Biochemist: The target is Trichinella transcription and mRNA export factor ENY2, possibly one domain of it: MSNRITDNIEKRLIETGERERLTELLRSLLRSSNWAEKVREECLKIIQRDGIDGITVETVVTEILPTARRLVPESIKRQLLEQLQQFCEEETE

The starting nanobody, numbered sequentially along its chain, is: QVQLQESGGGLVQAGGSLRLSCAASGSTSNILFMGWYRQAPGKEREFVAGILSNGNLFYADSVKGRFTISRDNAKNTVYLQMNSLKPEDTAVYYCAVLVLDLDVGPGIKVSINQYWGQGTQVTVSS

Co-folded model of the target and the binder:
């Protein structure tokens, strides 16, 4: 029932270039953090736990994806949400 | 993409030694694991030895005490020193590398890519 409003906002994000700008901001913030190192450390833990012989690439990826998302620093999430909220306010005016 | 270049195989008498090397090039910044597998004719490929990027070492029981794995991080090269070789060590030896790929687009995507060398023959005569 709010799908029309969110569809319009998503279209505006793409048309204005804001989606691309926020994506680049996320990349930059993650690159300047230790996020990738933490994700790599979690991958190594899975490999060590399950053993080299018994593990498949697919099982490591399936387990690590939610962990990688959870490891995004809260400050980065908050910064992106604040800018998205500002965009939504500007578009309704 | 990662390219692997193996070397060091050959023919050796039982009790002899060989040293295999495998150099990784290309997109190597997030290597998780480098190691060696082998496949004898009519048998399944089996793990031999490996090293995780944190330095932890693994050996198959059949090679412990005889084989030593090491790595030169500056060259992204793994070595397998094989001593006290036996005829049952005869196989094609394959280098394997696991690489973590993190892609940040509108969301986060994670993949692990596995790369194999073309193999190098080790033959141990009695």
């Amino acid at each position: 029932m709010s799908n029309r409003i969110t569809d319009n906002i998503e279209k505006r994000l793409i048309e204005t270039g804001e989606r691309e700008r926020l994506t680049e901001l996320l990349r930059s913030l993650l690159r300047s953090s230790n996020w990738a190192e933490k994700v790599r450390e979690e991958c190594l833990k899975i490999i060590q736990r399950d053993g080299i012989d018994g593990i498949t690439v697919e099982t490591v990826v399936t387990e690590i994806l939610p962990t990688a998302r959870r490891l995004v620093p809260e400050s980065i999430k908050r910064q992106l949400l604040e800018q998205l909220q500002q965009f939504c306010e500007e578009e309704t005016e | 993409q990662v390219q692997l270049q193996e070397s060091g195989g050959g023919l050796v008498q039982a009790g002899g030694s060989l040293r295999l090397s495998c150099a990784a090039s290309g997109s190597t910044s997030n290597i998780l694991f480098m190691g060696w597998y082998r496949q004898a004719p009519g048998k399944e490929r089996e793990f031999v030895a490996g090293i995780l990027s944190n330095g932890n070492l693994f050996y198959a029981d059949s090679v412990k005490g005889r084989f030593t794995i090491s790595r030169d991080n500056a060259k992204n090269t793994v070595y397998l020193q094989m001593n006290s070789l036996k005829p049952e060590d005869t196989a094609v030896y394959y280098c394997a590398v696991l690489v973590l790929d993190l892609d940040v687009g509108p969301g986060i995507k994670v993949s692990i890519n596995q790369y194999w060398g073309q193999g190098t023959q080790v033959t141990v005569s009695s």

How does it sit?

Structural biologist: Against a largely helical, hydrophobic surface. Its CDR1 and CDR2 cover the target's stretch from Arg40 to Ile52, while CDR3 spreads aliphatic side chains around the target's Trp35 and Leu65. All structures and binding effects here are computed, not measured.

Biochemist: Take S29E with I108F. The binder's Ser29 has no steady contact, and Ile108 lies against the target's Trp35 and Arg69. Good or bad for binding?

Structural biologist: Bad, by prediction. No reliable pose emerges. A rigid ring may fit poorly beside Trp35, though the new charge could also matter.

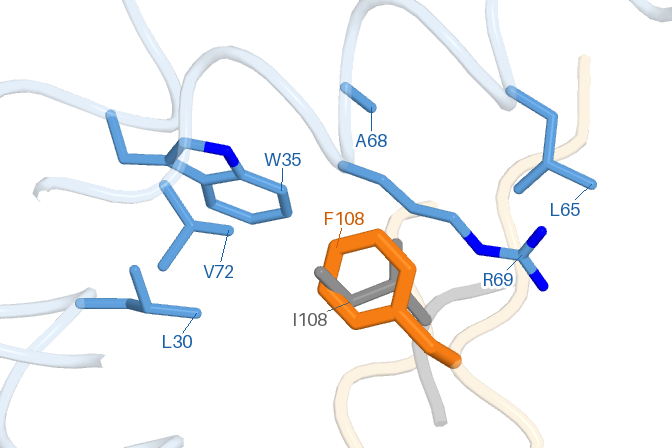
I108F near the target's Trp35 and Arg69, with old side chains gray, new ones orange and target residues blue. Throughout, dashed lines are the polar contacts of just the one model drawn; the text goes by what most predictions agree on, which may be fewer bonds.

Biochemist: Now L100G with V104Y. The binder's Leu100 contacts the target's Val39, Arg40 and Cys43; Val104 meets Leu26, Arg27, Leu30 and Trp35, with a backbone hydrogen bond to Arg27. Weaker or stronger?

Structural biologist: Weaker, most likely, with no dependable placement. Glycine removes a hydrophobic side chain, and tyrosine may crowd valine's site.

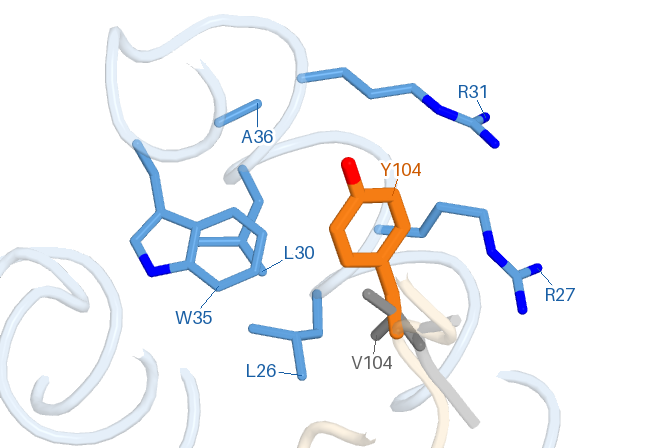
V104Y beside the target's Leu26, Arg27, Leu30 and Trp35.

Biochemist: The binder's Leu32 nestles among the target's Arg40, Cys43, Leu44 and Ile47, and Asn54 touches Leu44. Which way, if any, would L32Y with N54S move binding?

Structural biologist: Sharply downward, in the prediction, and the pose becomes uncertain. Tyrosine may be too large there, but serine's share is unknown.

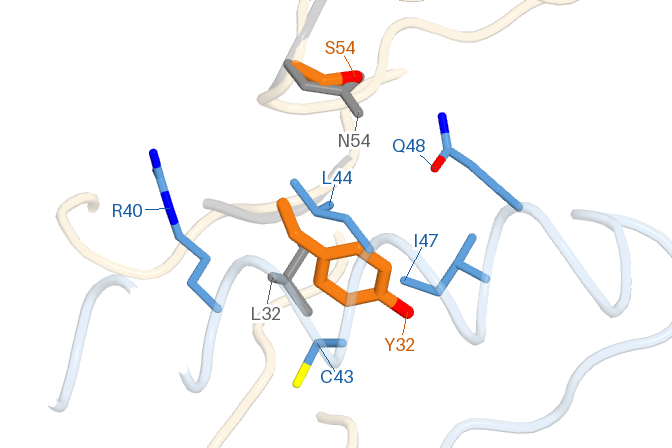
L32Y and N54S laid onto the earlier pose, near the target's Cys43, Leu44 and Ile47.

Biochemist: V110T with Q114D? The binder's Val110 rests on the target's Ile64 and Leu65; Gln114 has no stable partner. Good or bad?

Structural biologist: Predicted to be bad, without a trustworthy pose. Threonine keeps valine's shape but brings a hydroxyl to a greasy patch, a plausible cost. Aspartate may contribute.

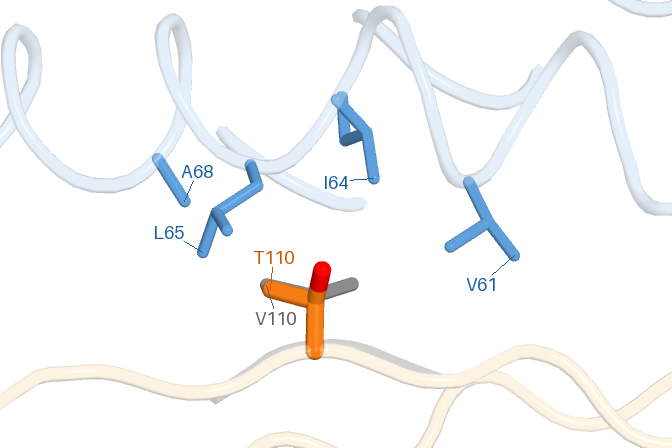
V110T near the target's Ile64 and Leu65.

Biochemist: The binder's Phe33 and Phe58 both contact the target's Ile52. Would F33L with F58L bind weaker or stronger?

Structural biologist: Stronger, the prediction says, so this becomes the current lead. Leu33 has no steady contact and Leu58 only grazes the target's Ile47, so the contacts don't explain the gain.

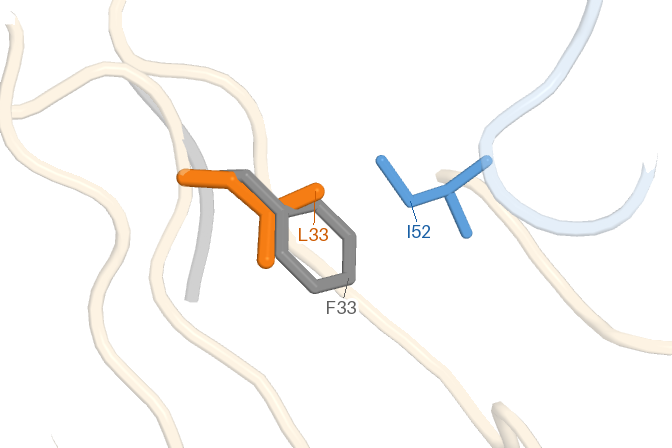
F33L beside the target's Ile52.

Biochemist: On that lead, where would L32F with S53Y move binding? The binder's Leu32 holds its site, and Ser53 brushes the target's Arg40 and Leu44.

Structural biologist: Far downward, as modelled, with no convincing pose. Two added rings may overcrowd this helix face.

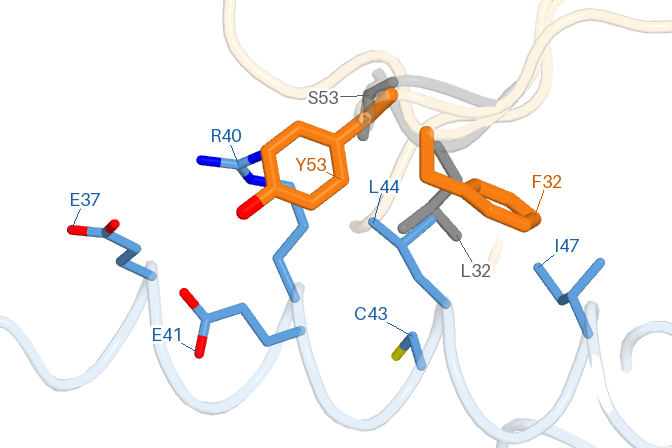
L32F and S53Y laid onto the earlier pose, near the target's Arg40, Leu44 and Ile47.

Biochemist: And L32F at that site with L102K? The binder's Leu102 covers the target's Trp35, Ala36 and Val39. Good or bad?

Structural biologist: Very bad, we expect. The placement is again unresolved. The ring may fit poorly, and lysine brings charge to a nonpolar patch.

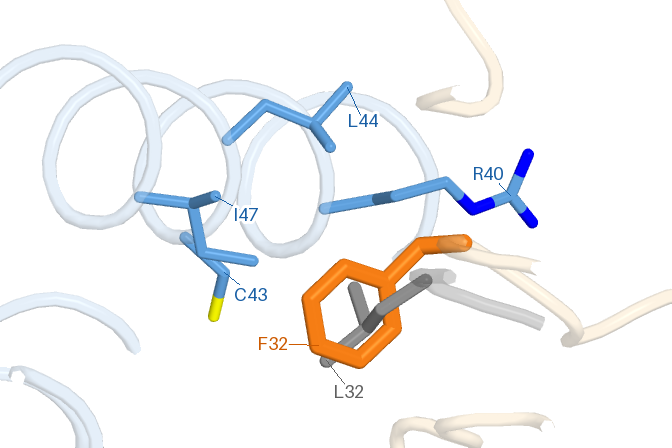
L32F among the target's Arg40, Cys43, Leu44 and Ile47.

Biochemist: L32R with P106L changes that same leucine and a binder proline skimming the target's Arg19 and Thr23. Weaker or stronger?

Structural biologist: Much weaker, by prediction, with no reliable pose. Arginine probably suits neither the hydrophobic site nor the neighbouring Arg40, and losing proline could loosen CDR3.

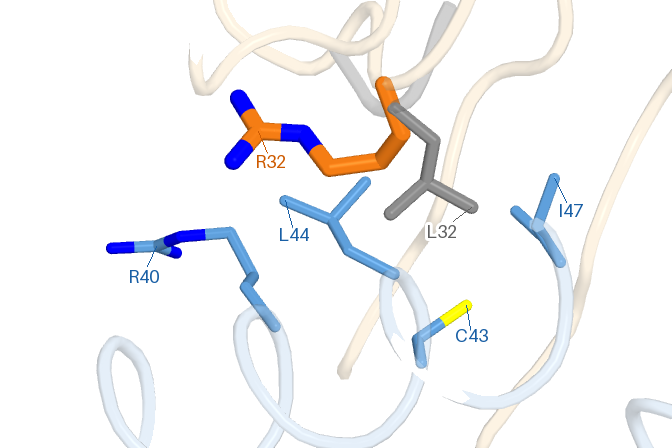
L32R among the target's Arg40, Cys43, Leu44 and Ile47.

Biochemist: Which direction for S53N with L102K, replacing the serine near the target's Leu44 and the leucine over Trp35?

Structural biologist: Downward, as computed. The binder's Asn53 contacts Leu44, and Lys102 retains leucine's partners, presumably through its hydrocarbon stem, though its charge may cost something. Since a pose survives with lysine, L32F looks the likelier cause of their joint collapse.

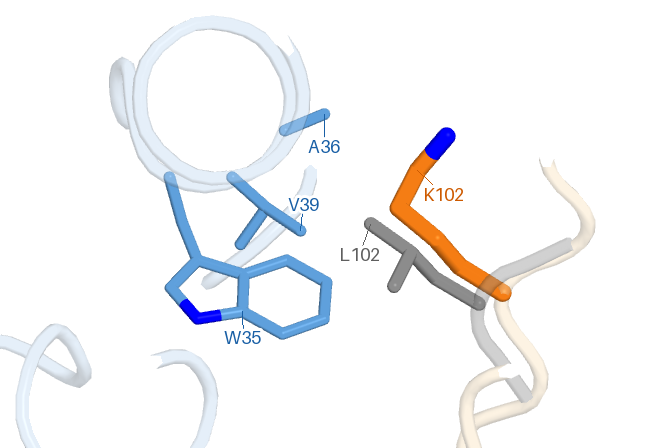
L102K against the target's Trp35, Ala36 and Val39.

Biochemist: I108T with V110A changes the binder's contacts with Trp35 and Arg69, and with Ile64 and Leu65. Good or bad?

Structural biologist: Bad, in the model. Thr108 merely brushes the target's Leu65 and Arg69, and Ala110 keeps only Leu65. The binder's Ile112 trades Val57, Val60 and Val61 for Ile55. Smaller side chains probably underfill this surface.

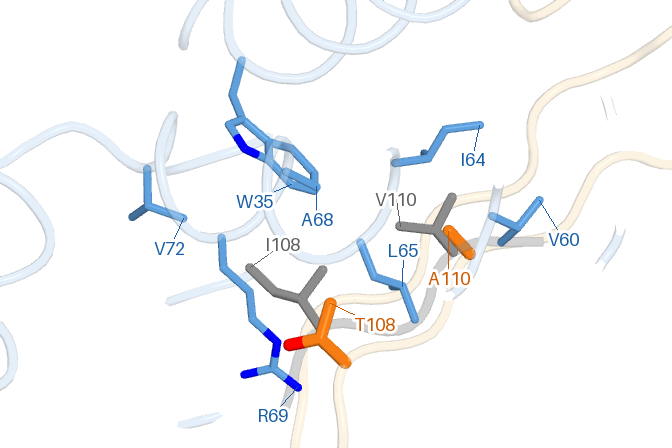
I108T and V110A near the target's Trp35, Ile64, Leu65 and Arg69.

Biochemist: S53G with N54R alters two binder residues beside the target's Leu44. Weaker or stronger?

Structural biologist: Weaker, most likely. Yet Arg54 keeps Leu44 and forms a salt bridge with the target's Glu41, Gly53 still grazes Arg40 and Leu44, and the binder's Ile31 gains a backbone hydrogen bond to Arg40. These contacts don't account for the loss.

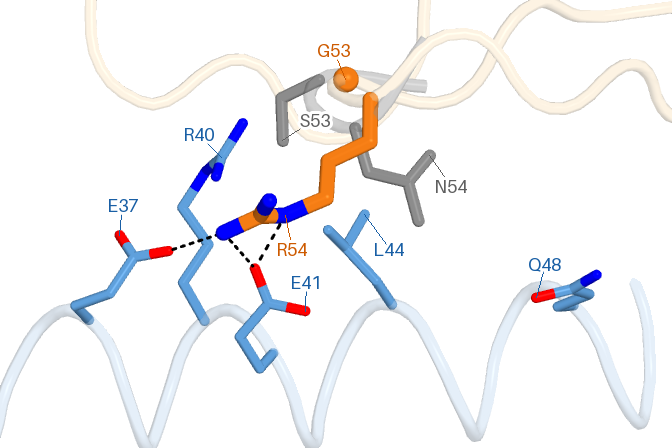
N54R and S53G near the target's Arg40, Glu41 and Leu44.

Biochemist: The binder's Asn56 packs against and hydrogen-bonds to the target's Gln48, while Asp101 has no steady contact. Which way would N56G with D101S move binding?

Structural biologist: Upward, by prediction, and both join the current lead. Neither new residue holds a contact, but the binder's Val110 gains Val60, and Ile112 exchanges Val57 and Val61 for Ile55. The loops may settle more comfortably, though neither substitution can be singled out.

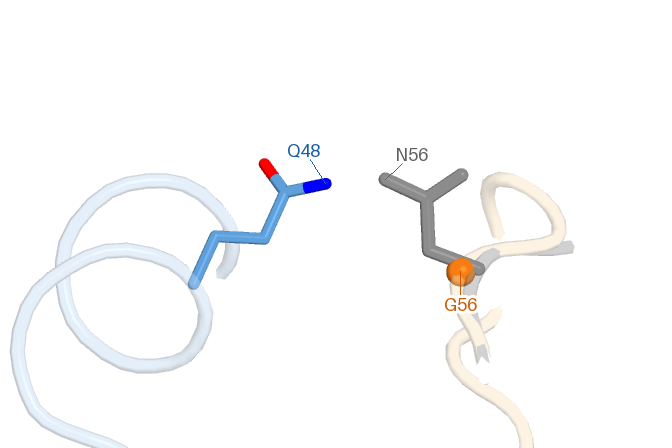
N56G beside the target's Gln48.

Biochemist: L52R with V110A? The binder's Leu52 lies on the target's Leu44, Ile47 and Gln48, and Val110 now on Val60 and Leu65. Good or bad?

Structural biologist: Predicted to be very bad, with no credible pose. An earlier variant stayed in place with Ala110, so I suspect arginine's charge on the hydrophobic helix face.

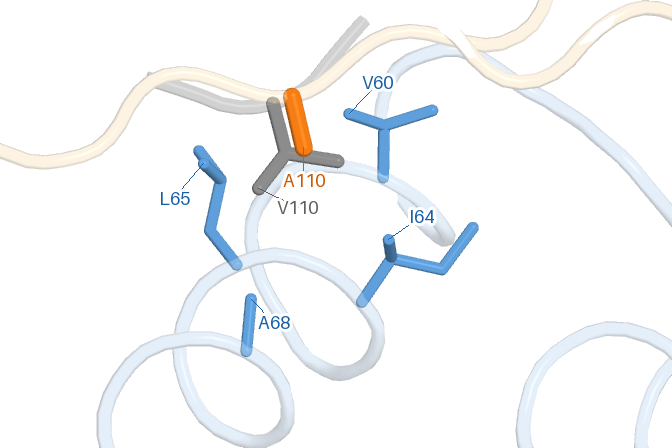
V110A near the target's Val60 and Leu65.

Biochemist: N54I with V110F replaces the asparagine on the target's Leu44 and that same valine. Weaker or stronger?

Structural biologist: Far weaker, as modelled, and the nanobody docks differently. Its Ile54 meets the target's Gln85, while Phe110 contacts Arg19, Leu22, Thr23, Leu80 and Leu84, with a backbone hydrogen bond to Arg19. Perhaps the original site cannot accommodate the ring.

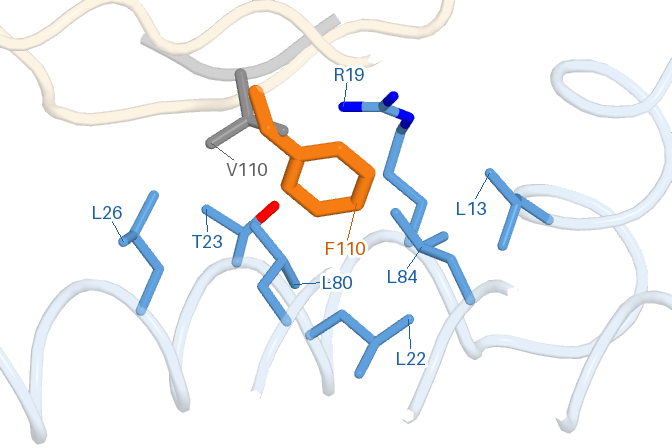
V110F near the target's Arg19, Leu22 and Leu80, with the earlier binder laid onto the variant's pose.

Biochemist: The binder's Asn30 hydrogen-bonds to the target's Arg40, and Ser53 grazes Arg40 and Leu44. Which direction for N30G with S53F?

Structural biologist: Upward, the model says, making this the current lead. Gly30 only brushes Arg40, but Phe53 packs against Arg40 and Leu44, and the binder's Ile31 backbone hydrogen-bonds to Arg40. The ring plausibly covers exposed hydrocarbon while glycine lets CDR1 adjust; their contributions aren't separated.

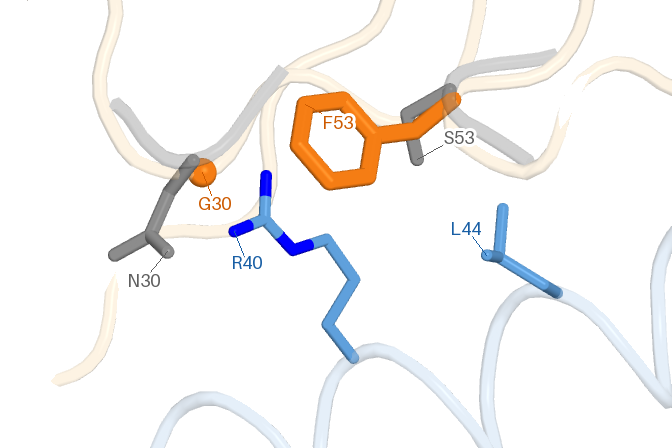
S53F and N30G beside the target's Arg40 and Leu44.

Biochemist: L32A with G105I? The binder's Leu32 still meets Arg40, Cys43, Leu44 and Ile47, and Gly105 skims the target's Thr23 and Arg27. Good or bad?

Structural biologist: Very bad, by prediction, with no settled pose. Alanine probably leaves a gap, and isoleucine may strain the CDR3 backbone.

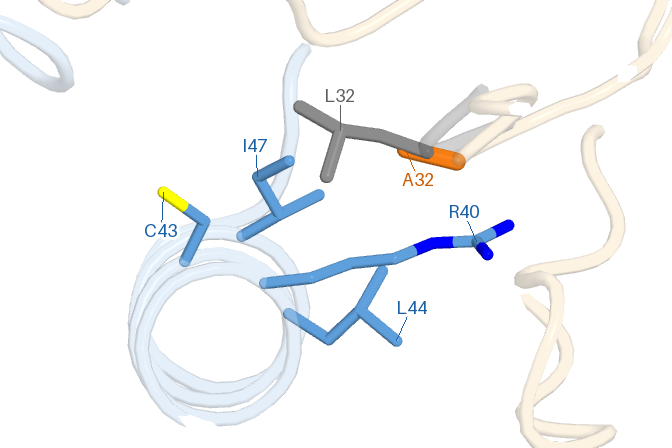
L32A among the target's Arg40, Cys43, Leu44 and Ile47.

Biochemist: Which design comes out best?

Structural biologist: The one carrying N30G, F33L, S53F, N56G, F58L and D101S. It is predicted to bind far better than the start, with moderate confidence in its interface: QVQLQESGGGLVQAGGSLRLSCAASGSTSGILLMGWYRQAPGKEREFVAGILFNGGLLYADSVKGRFTISRDNAKNTVYLQMNSLKPEDTAVYYCAVLVLSLDVGPGIKVSINQYWGQGTQVTVSS

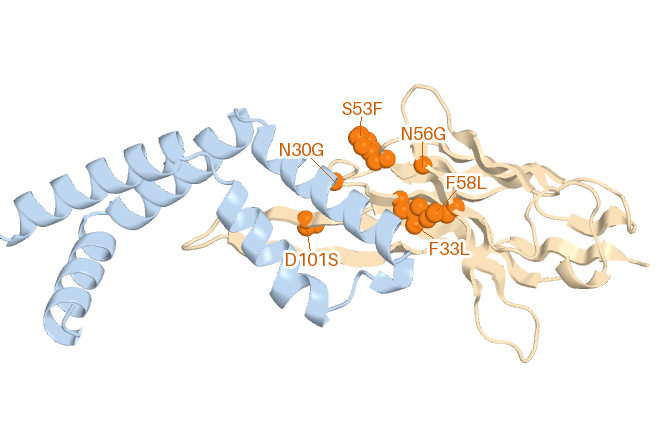
The final complex, with the target pale blue, the binder pale orange and side chains that differ from the start as orange spheres.

Biochemist: So what does this target want?

Structural biologist: The predictions favor medium-sized aliphatic side chains. On the binder, keep Leu32 and Leu52 against the target's Leu44 and Ile47, and Leu100 and Leu102 around Val39. Keep Val104 by Leu26 and Arg27, Ile108 by Trp35, and Val110 and Ile112 around Val60. An aromatic ring suits position 53, over Arg40 and Leu44, while Leu33 and Phe47 end up against Ile52. Backbone hydrogen bonds reach Arg27 and Arg40, and the side-chain bonds from Asn30 and Asn56 appear dispensable.

Avoid resizing Leu32 or Val110, adding rings at 104 or 108, or putting charged or polar groups on the hydrophobic patches. Every substitution came paired with another, so these single-position preferences remain inferences.